# Mutations in a minibinder against a bacterial Rrf2 family regulator

The starting design was a helical, 94-residue minibinder directed at a bacterial Rrf2 family transcriptional regulator.

Target sequence: MKLSTRSRYGVRLMLALGVKSNQGPIFLKDIARSEEISEKYLSQIIIPLKAKGLVSTFRGAHGGYILARRASEIRLREIVEPLEGDLCLVDCVTLPEVCDRATDCVTRDIWSEMSALILKFLDNVTLEDLIKKYKKQHKKASQNPDFSI

Starting design: GSEEEARLKALKAMLMEIMMNYMDEYLELFEQGGITKEQKKELVEKFDKYADKVVKVGTKEELLEIYDEFIEEFNVPSEKLDLNAFKELIEKKQ

Predicted structure:
Amino acid sequence: MKLSTRSRYGVRLMLALGVKSNQGPIFLKDIARSEEISEKYLSQIIIPLKAKGLVSTFRGAHGGYILARRASEIRLREIVEPLEGDLCLVDCVTLPEVCDRATDCVTRDIWSEMSALILKFLDNVTLEDLIKKYKKQHKKASQNPDFSI
Amino acid sequence: GSEEEARLKALKAMLMEIMMNYMDEYLELFEQGGITKEQKKELVEKFDKYADKVVKVGTKEELLEIYDEFIEEFNVPSEKLDLNAFKELIEKKQ
Repeated sequence: MKLSTRSRYGVRLMLALGVKSNQGPIFLKDIARSEEISEKYLSQIIIPLKAKGLVSTFRGAHGGYILARRASEIRLREIVEPLEGDLCLVDCVTLPEVCDRATDCVTRDIWSEMSALILKFLDNVTLEDLIKKYKKQHKKASQNPDFSI
Repeated sequence: GSEEEARLKALKAMLMEIMMNYMDEYLELFEQGGITKEQKKELVEKFDKYADKVVKVGTKEELLEIYDEFIEEFNVPSEKLDLNAFKELIEKKQ
């Protein structure tokens, strides 16, 4: 299983909002610039995240975006799932009619178990966990001259 | 009327999703080393251009023109099934 590009960029977007939360609301254009990704691409990704209650606008879209919940209360699954849809390894786990071989029931059980493990992992990682890892890595990087502006 | 406005809004959302899917593929190619940083920059600029066009259009005829330009400029394969379904929906009167 590979996470989609959209999900990976959604996690990056949420991480940027979390890391910069002490700077007030964040404009998508600033995240797009710092992350070197399309602002319009981010604007599409943030729609389902906002609908899921993970981000809010501040004074409308003109005022930027903030986390709607504490980073410690945002599970990684909540970011990934709206952008991936089903987190199944194969379609036949959720759509049995797609599996055209009746003898694949044993392998379908294995894929179902692996999917459940993936979901459990995503439920156990929070946005705050990612923020802490990011800050730890950047604390090490800040000891290098290239980190300074 | 309001039915036509709602249908146009739905058609815009469908085209945007199609464009997002192709941008996903190109960004993946970049991360795999399949396109250069310069090519990625060009793709980002093209995507932002077409996303702005989709937002601003007022008719389904204009939206169809954007669809055709996007297909040509991004070299999208004509056999993709989601593209055929979109074209059929935009051409229906309902």

Binder helix 1 lay against target K2, T5, R6, R8, Y9, Y41 and Q44, while helix 2 met target E36, S38, K40 and Y41. All structures and binding effects described here were computed, and none is an experimental finding. Mutated positions always belong to the binder.

## L27M and D82I

L27 packed against target T5, Y9 and Y41, whereas D82 in helix 4 had no stable contact. The predicted effect was strongly negative, and the starting design was retained. No reliable pose emerged. The interface mutation was the more obvious suspect, but either could have contributed.

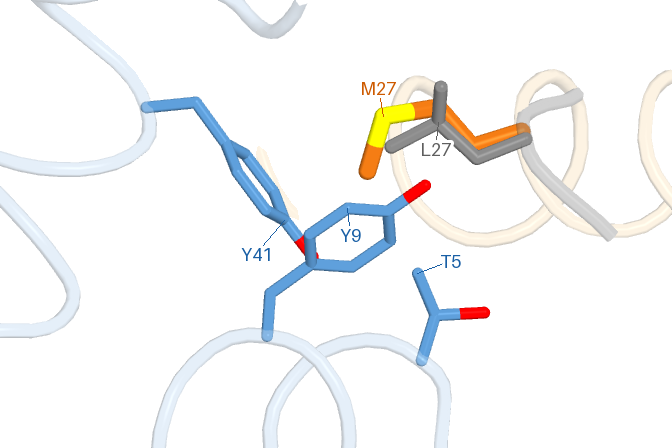
L27M with target T5, Y9 and Y41; close-ups show old side chains in gray, new ones in orange and target residues in blue. The close-ups each come from a single predicted structure, whose polar contacts are dashed; the text follows the consensus of the predictions, so the two can differ.

## M23K and Q32V

In helix 1, M23 rested on target Y41 and Q32 grazed target K2. This variant came out far behind in the prediction and was dropped. It could not be placed confidently, perhaps because lysine brought a charge into a nonpolar contact.

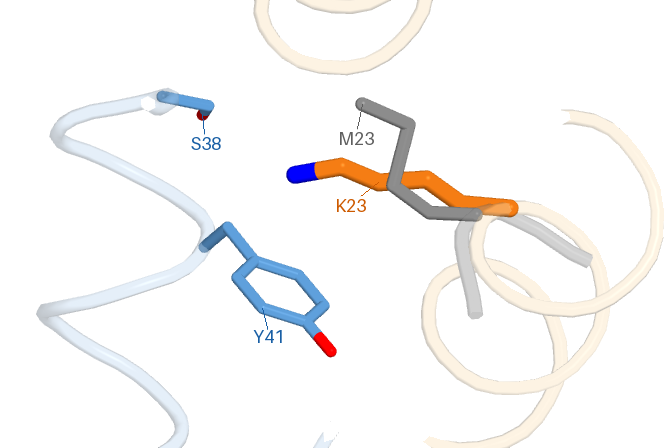
M23K, laid onto the earlier pose, with target S38 and Y41.

## E17W and K40I

E17 formed a salt bridge with target R6, and binder K40 hydrogen-bonded to the backbone of target E36. The pair was predicted to destabilize the complex severely and was discarded. The pose became uncertain, plausibly because neither hydrophobic replacement could reproduce the original polar interaction.

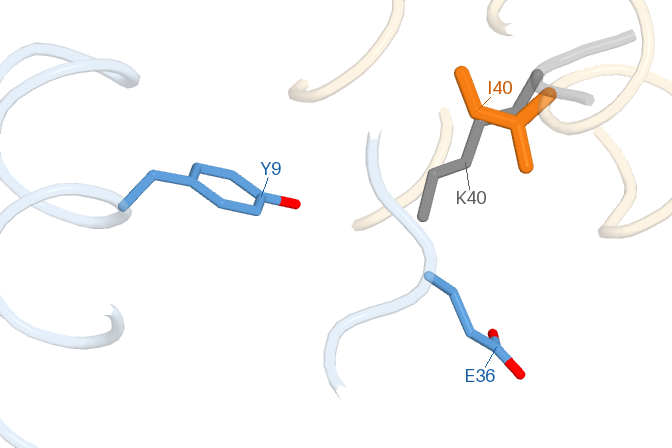
Binder K40I with target Y9 and E36.

## M20Q and E28K

M20 packed against target R6, Y41 and Q44. E28 formed salt bridges with target K2 and R8 and a hydrogen bond with T5. The variant underperformed badly in silico and was set aside, with no dependable pose. Glutamine may have weakened the packing, and lysine may have repelled the basic target residues.

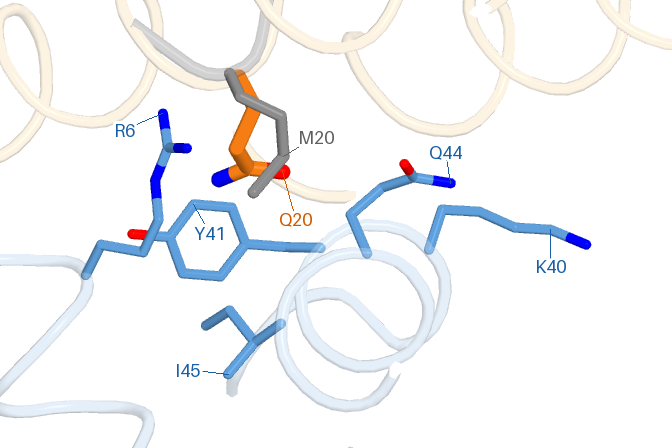
M20Q, laid onto the earlier pose, with target R6, K40, Y41, Q44 and I45.

## E28A and Q32R

These mutations replaced E28, the partner of target K2, T5 and R8, and Q32, which only brushed K2. Predicted binding was about unchanged, so the starting design stayed. A28 scarcely reached target T5, and R32 made no lasting contact. The E28 salt bridges therefore appeared dispensable, suggesting that their loss alone did not explain the preceding result.

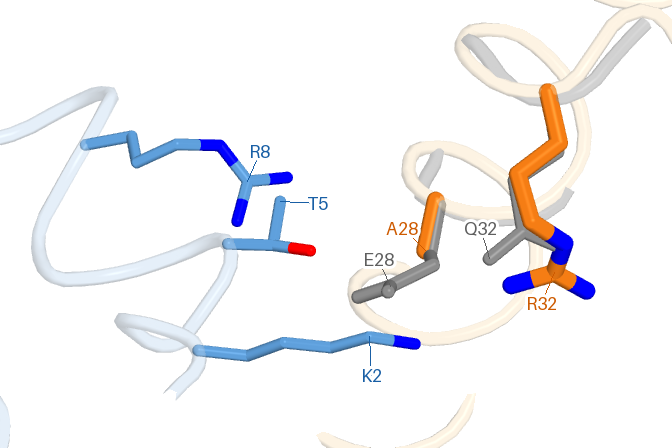
E28A and Q32R with target K2, T5 and R8.

## A13K and L89A

Neither A13 in helix 1 nor L89 in helix 4 consistently touched the target. The variant came out ahead in the prediction and became the best design so far, carrying both mutations forward. The new residues also lacked steady contacts, so the interface offered no explanation for the gain.

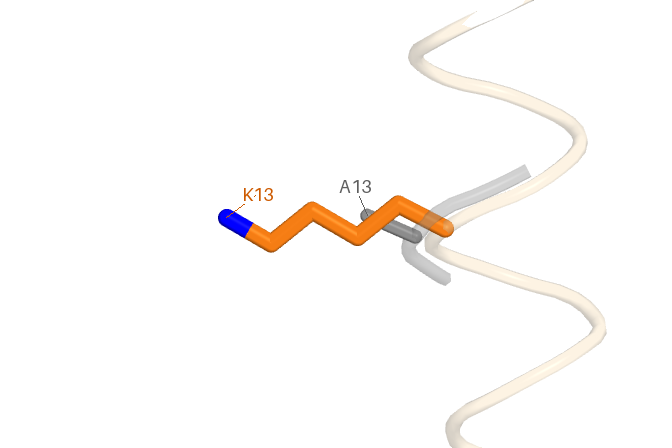
A13K, with no target residue close enough to draw.

## K40A and F47L

In helix 2, binder K40 bonded to the target E36 backbone, and F47 packed against target K40 and Y41. The variant was predicted to bind much more weakly and was rejected. Its placement was unreliable. Alanine could not supply the hydrogen bond, and leucine may have filled the aromatic ring's space poorly.

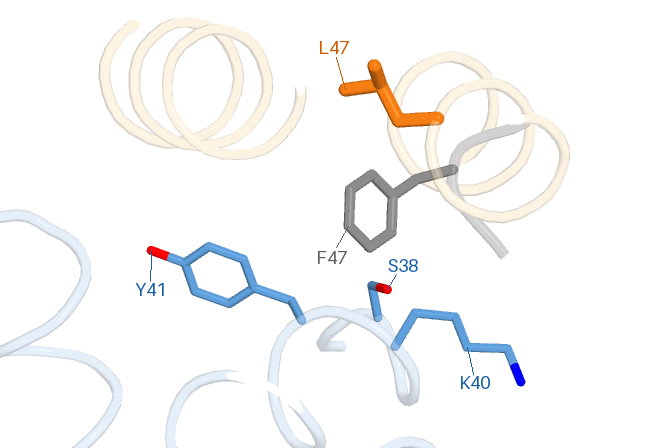
F47L with target S38, K40 and Y41.

## I35V and D48I

I35 occupied a loop without steady target contact, while D48 in helix 2 hydrogen-bonded to target S38 and the backbone of target K40. The predicted effect was sharply negative, and neither mutation was kept. No convincing pose remained, possibly because isoleucine could not accept those hydrogen bonds.

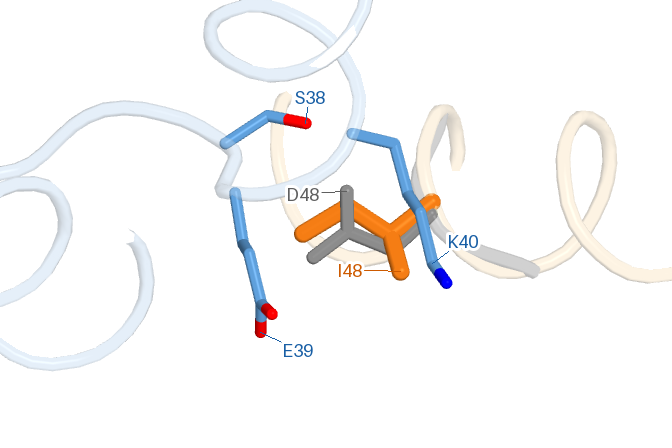
D48I, laid onto the earlier pose, with target S38, E39 and K40.

## V44D and V55E

In helix 2, V44 packed against target I37 and S38, and V55 had no regular partner. This variant outperformed the best design so far in silico and replaced it. D44 still packed against target S38, and E55 gained a salt bridge with target K40. The hydrogen bond from binder D24 to target T5 also switched from a backbone to a side-chain interaction. Added negative charge near target K40 plausibly helped, although neither mutation was tested alone.

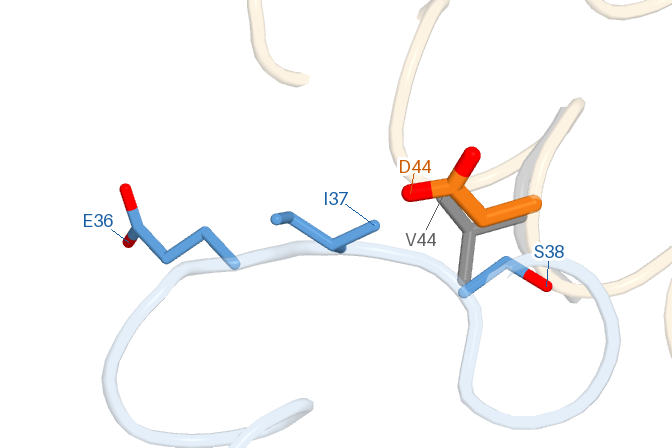
V44D with target E36, I37 and S38.

## V57A and L83A

Loop residue V57 and helix 4 residue L83 had no persistent target contacts. The predicted effect was roughly neutral, and the mutations were not adopted. Neither alanine engaged the target. The salt bridges from binder E31 to target R8 and binder D52 to target K40 disappeared, apparently at little cost.

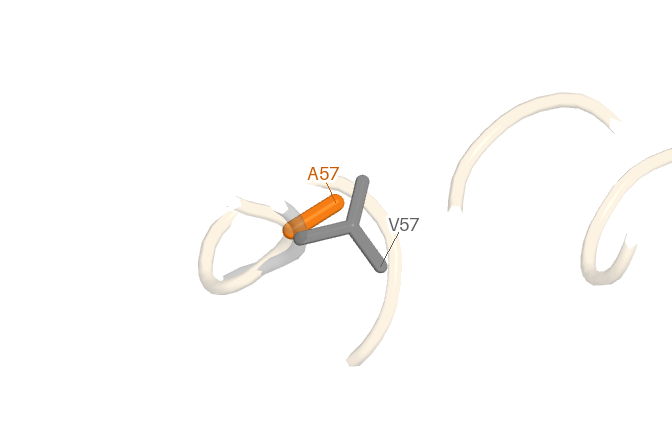
V57A, with no target residue near enough to draw.

## L43F and L81F

L43 in helix 2 and L81 in helix 4 both lacked stable contact with the target. The variant came out about level in the prediction and was not retained. Neither phenylalanine found a target partner, which probably explained why the added bulk mattered little.

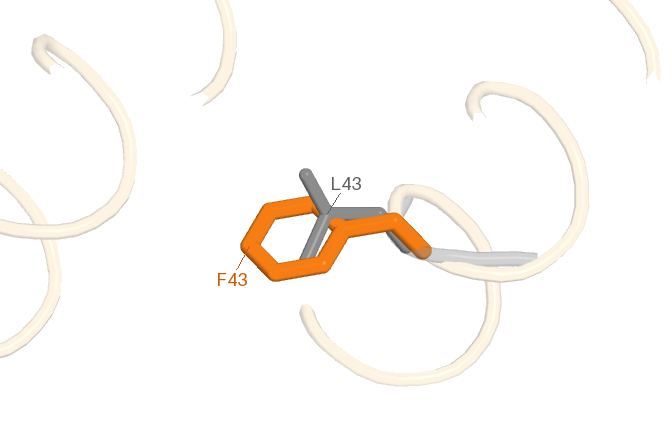
L43F, with no target residue within drawing range.

## D68E and D82G

D68 in helix 3 and D82 in helix 4 made no steady target contacts. Modelled binding hardly moved, leaving the best design so far in place. The replacements likewise stayed off the interface, and position 82 appeared not to require an acid.

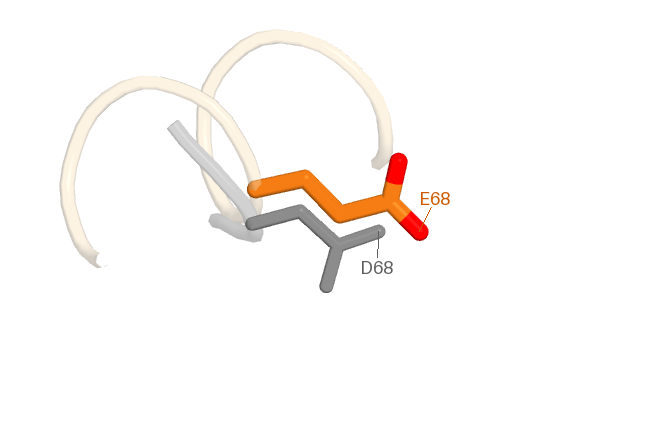
D68E, with no target residue close enough to show.

## K53L and V57A

Neither K53 in helix 2 nor loop residue V57 held a target contact. The variant performed comparably in silico and was not carried forward. No new contacts appeared, consistent with the earlier tolerance of V57A.

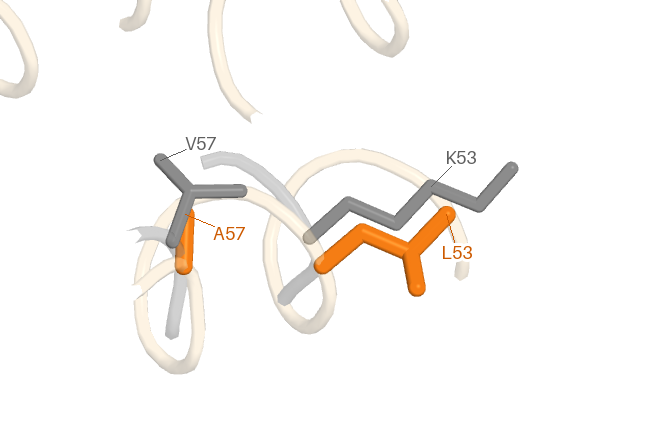
K53L and V57A, with no target residue near enough to show.

## I66V and Y67K

The helix 3 neighbours I66 and Y67 had no consistent target partners. Predicted stability of the complex was essentially unaffected, and the pair was left out. V66 and K67 gained no contacts, suggesting that this stretch contributed little directly to recognition.

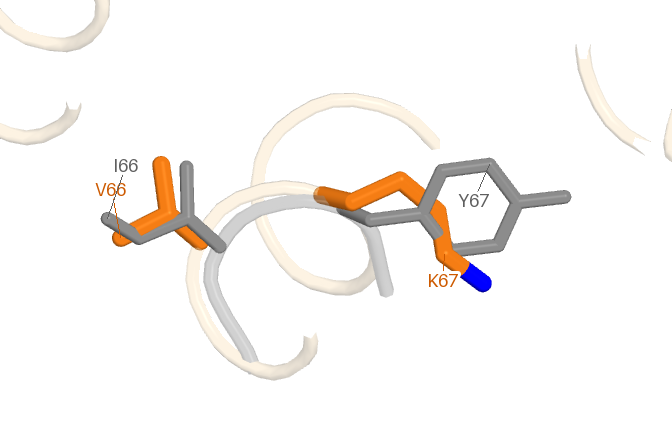
I66V and Y67K, with no target residue close enough to draw.

## L27M and F47Y

L27 lay against target T5, Y9 and Y41, and F47 against target K40 and Y41. The variant was predicted to bind more weakly and was not kept. Both replacements preserved their partners, so the contacts did not explain the decline. Methionine's flexibility or tyrosine's hydroxyl may have fitted less well. L27M had now appeared in both this unfavorable variant and an earlier one, but never alone.

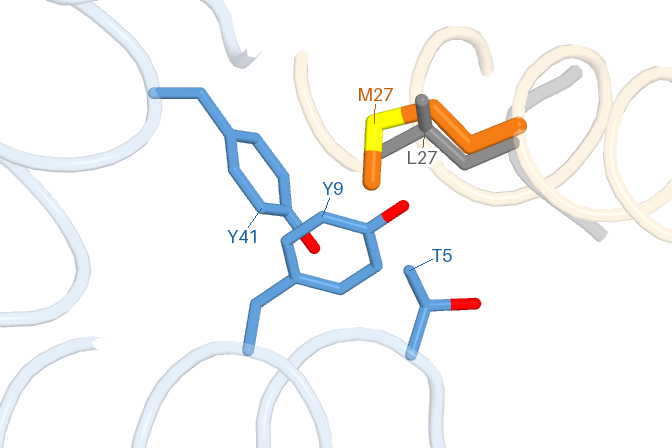
L27M with target T5, Y9 and Y41.

## D44L and D48V

D44 packed against target S38, and D48 hydrogen-bonded to target S38 and the target K40 backbone. The variant fell far behind in the prediction and was discarded, with no trustworthy pose. Because position 44 had accommodated valine in the starting design, losing the D48 hydrogen bonds was the likelier cause, echoing D48I.

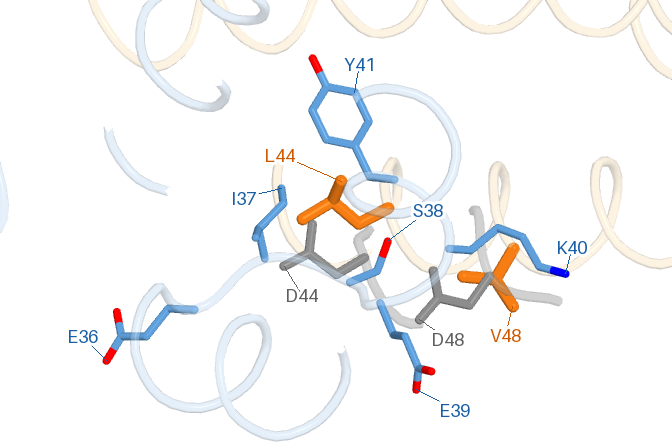
D48V and D44L with target E36, I37, S38, E39, K40 and Y41.

## The final design and what the predictions favor

The best design overall combined A13K, V44D, V55E and L89A. It had a confidently modelled interface and came out far ahead of the starting design in the prediction.

Final design: GSEEEARLKALKKMLMEIMMNYMDEYLELFEQGGITKEQKKELDEKFDKYADKVEKVGTKEELLEIYDEFIEEFNVPSEKLDLNAFKEAIEKKQ

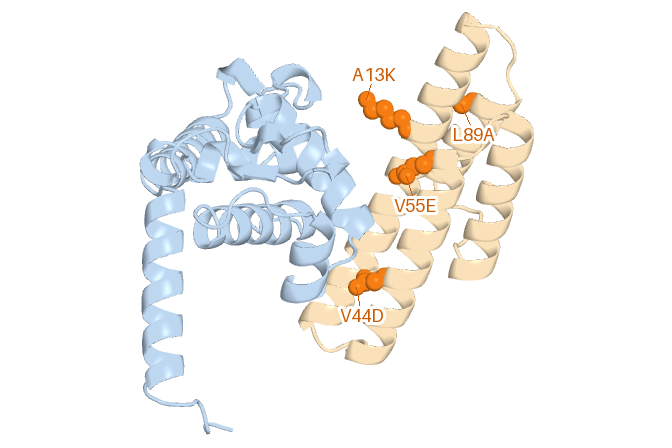
The final complex, with the target in pale blue, the binder in pale orange and side chains differing from the start as orange spheres.

The predictions favored nonpolar packing around target Y41, supplied by binder M20, M23, L27 and F47, with polar groups around it. Binder E17, N21 and D24 engaged target R6, and binder K40 donated a hydrogen bond to the target E36 backbone. Near target S38 and K40, the preferred arrangement was an acidic helix 2 face: D44 against the serine, D48 accepting hydrogen bonds, and D52 and E55 pairing with the lysine.

The predictions argued against hydrophobic replacements for binder E17, K40 or D48, polar ones for M20 or M23, and even conservative changes at L27 or F47. E28 tolerated alanine, though the variant with lysine there fared poorly. Because every variant contained two mutations, these preferences for individual positions remained inferences.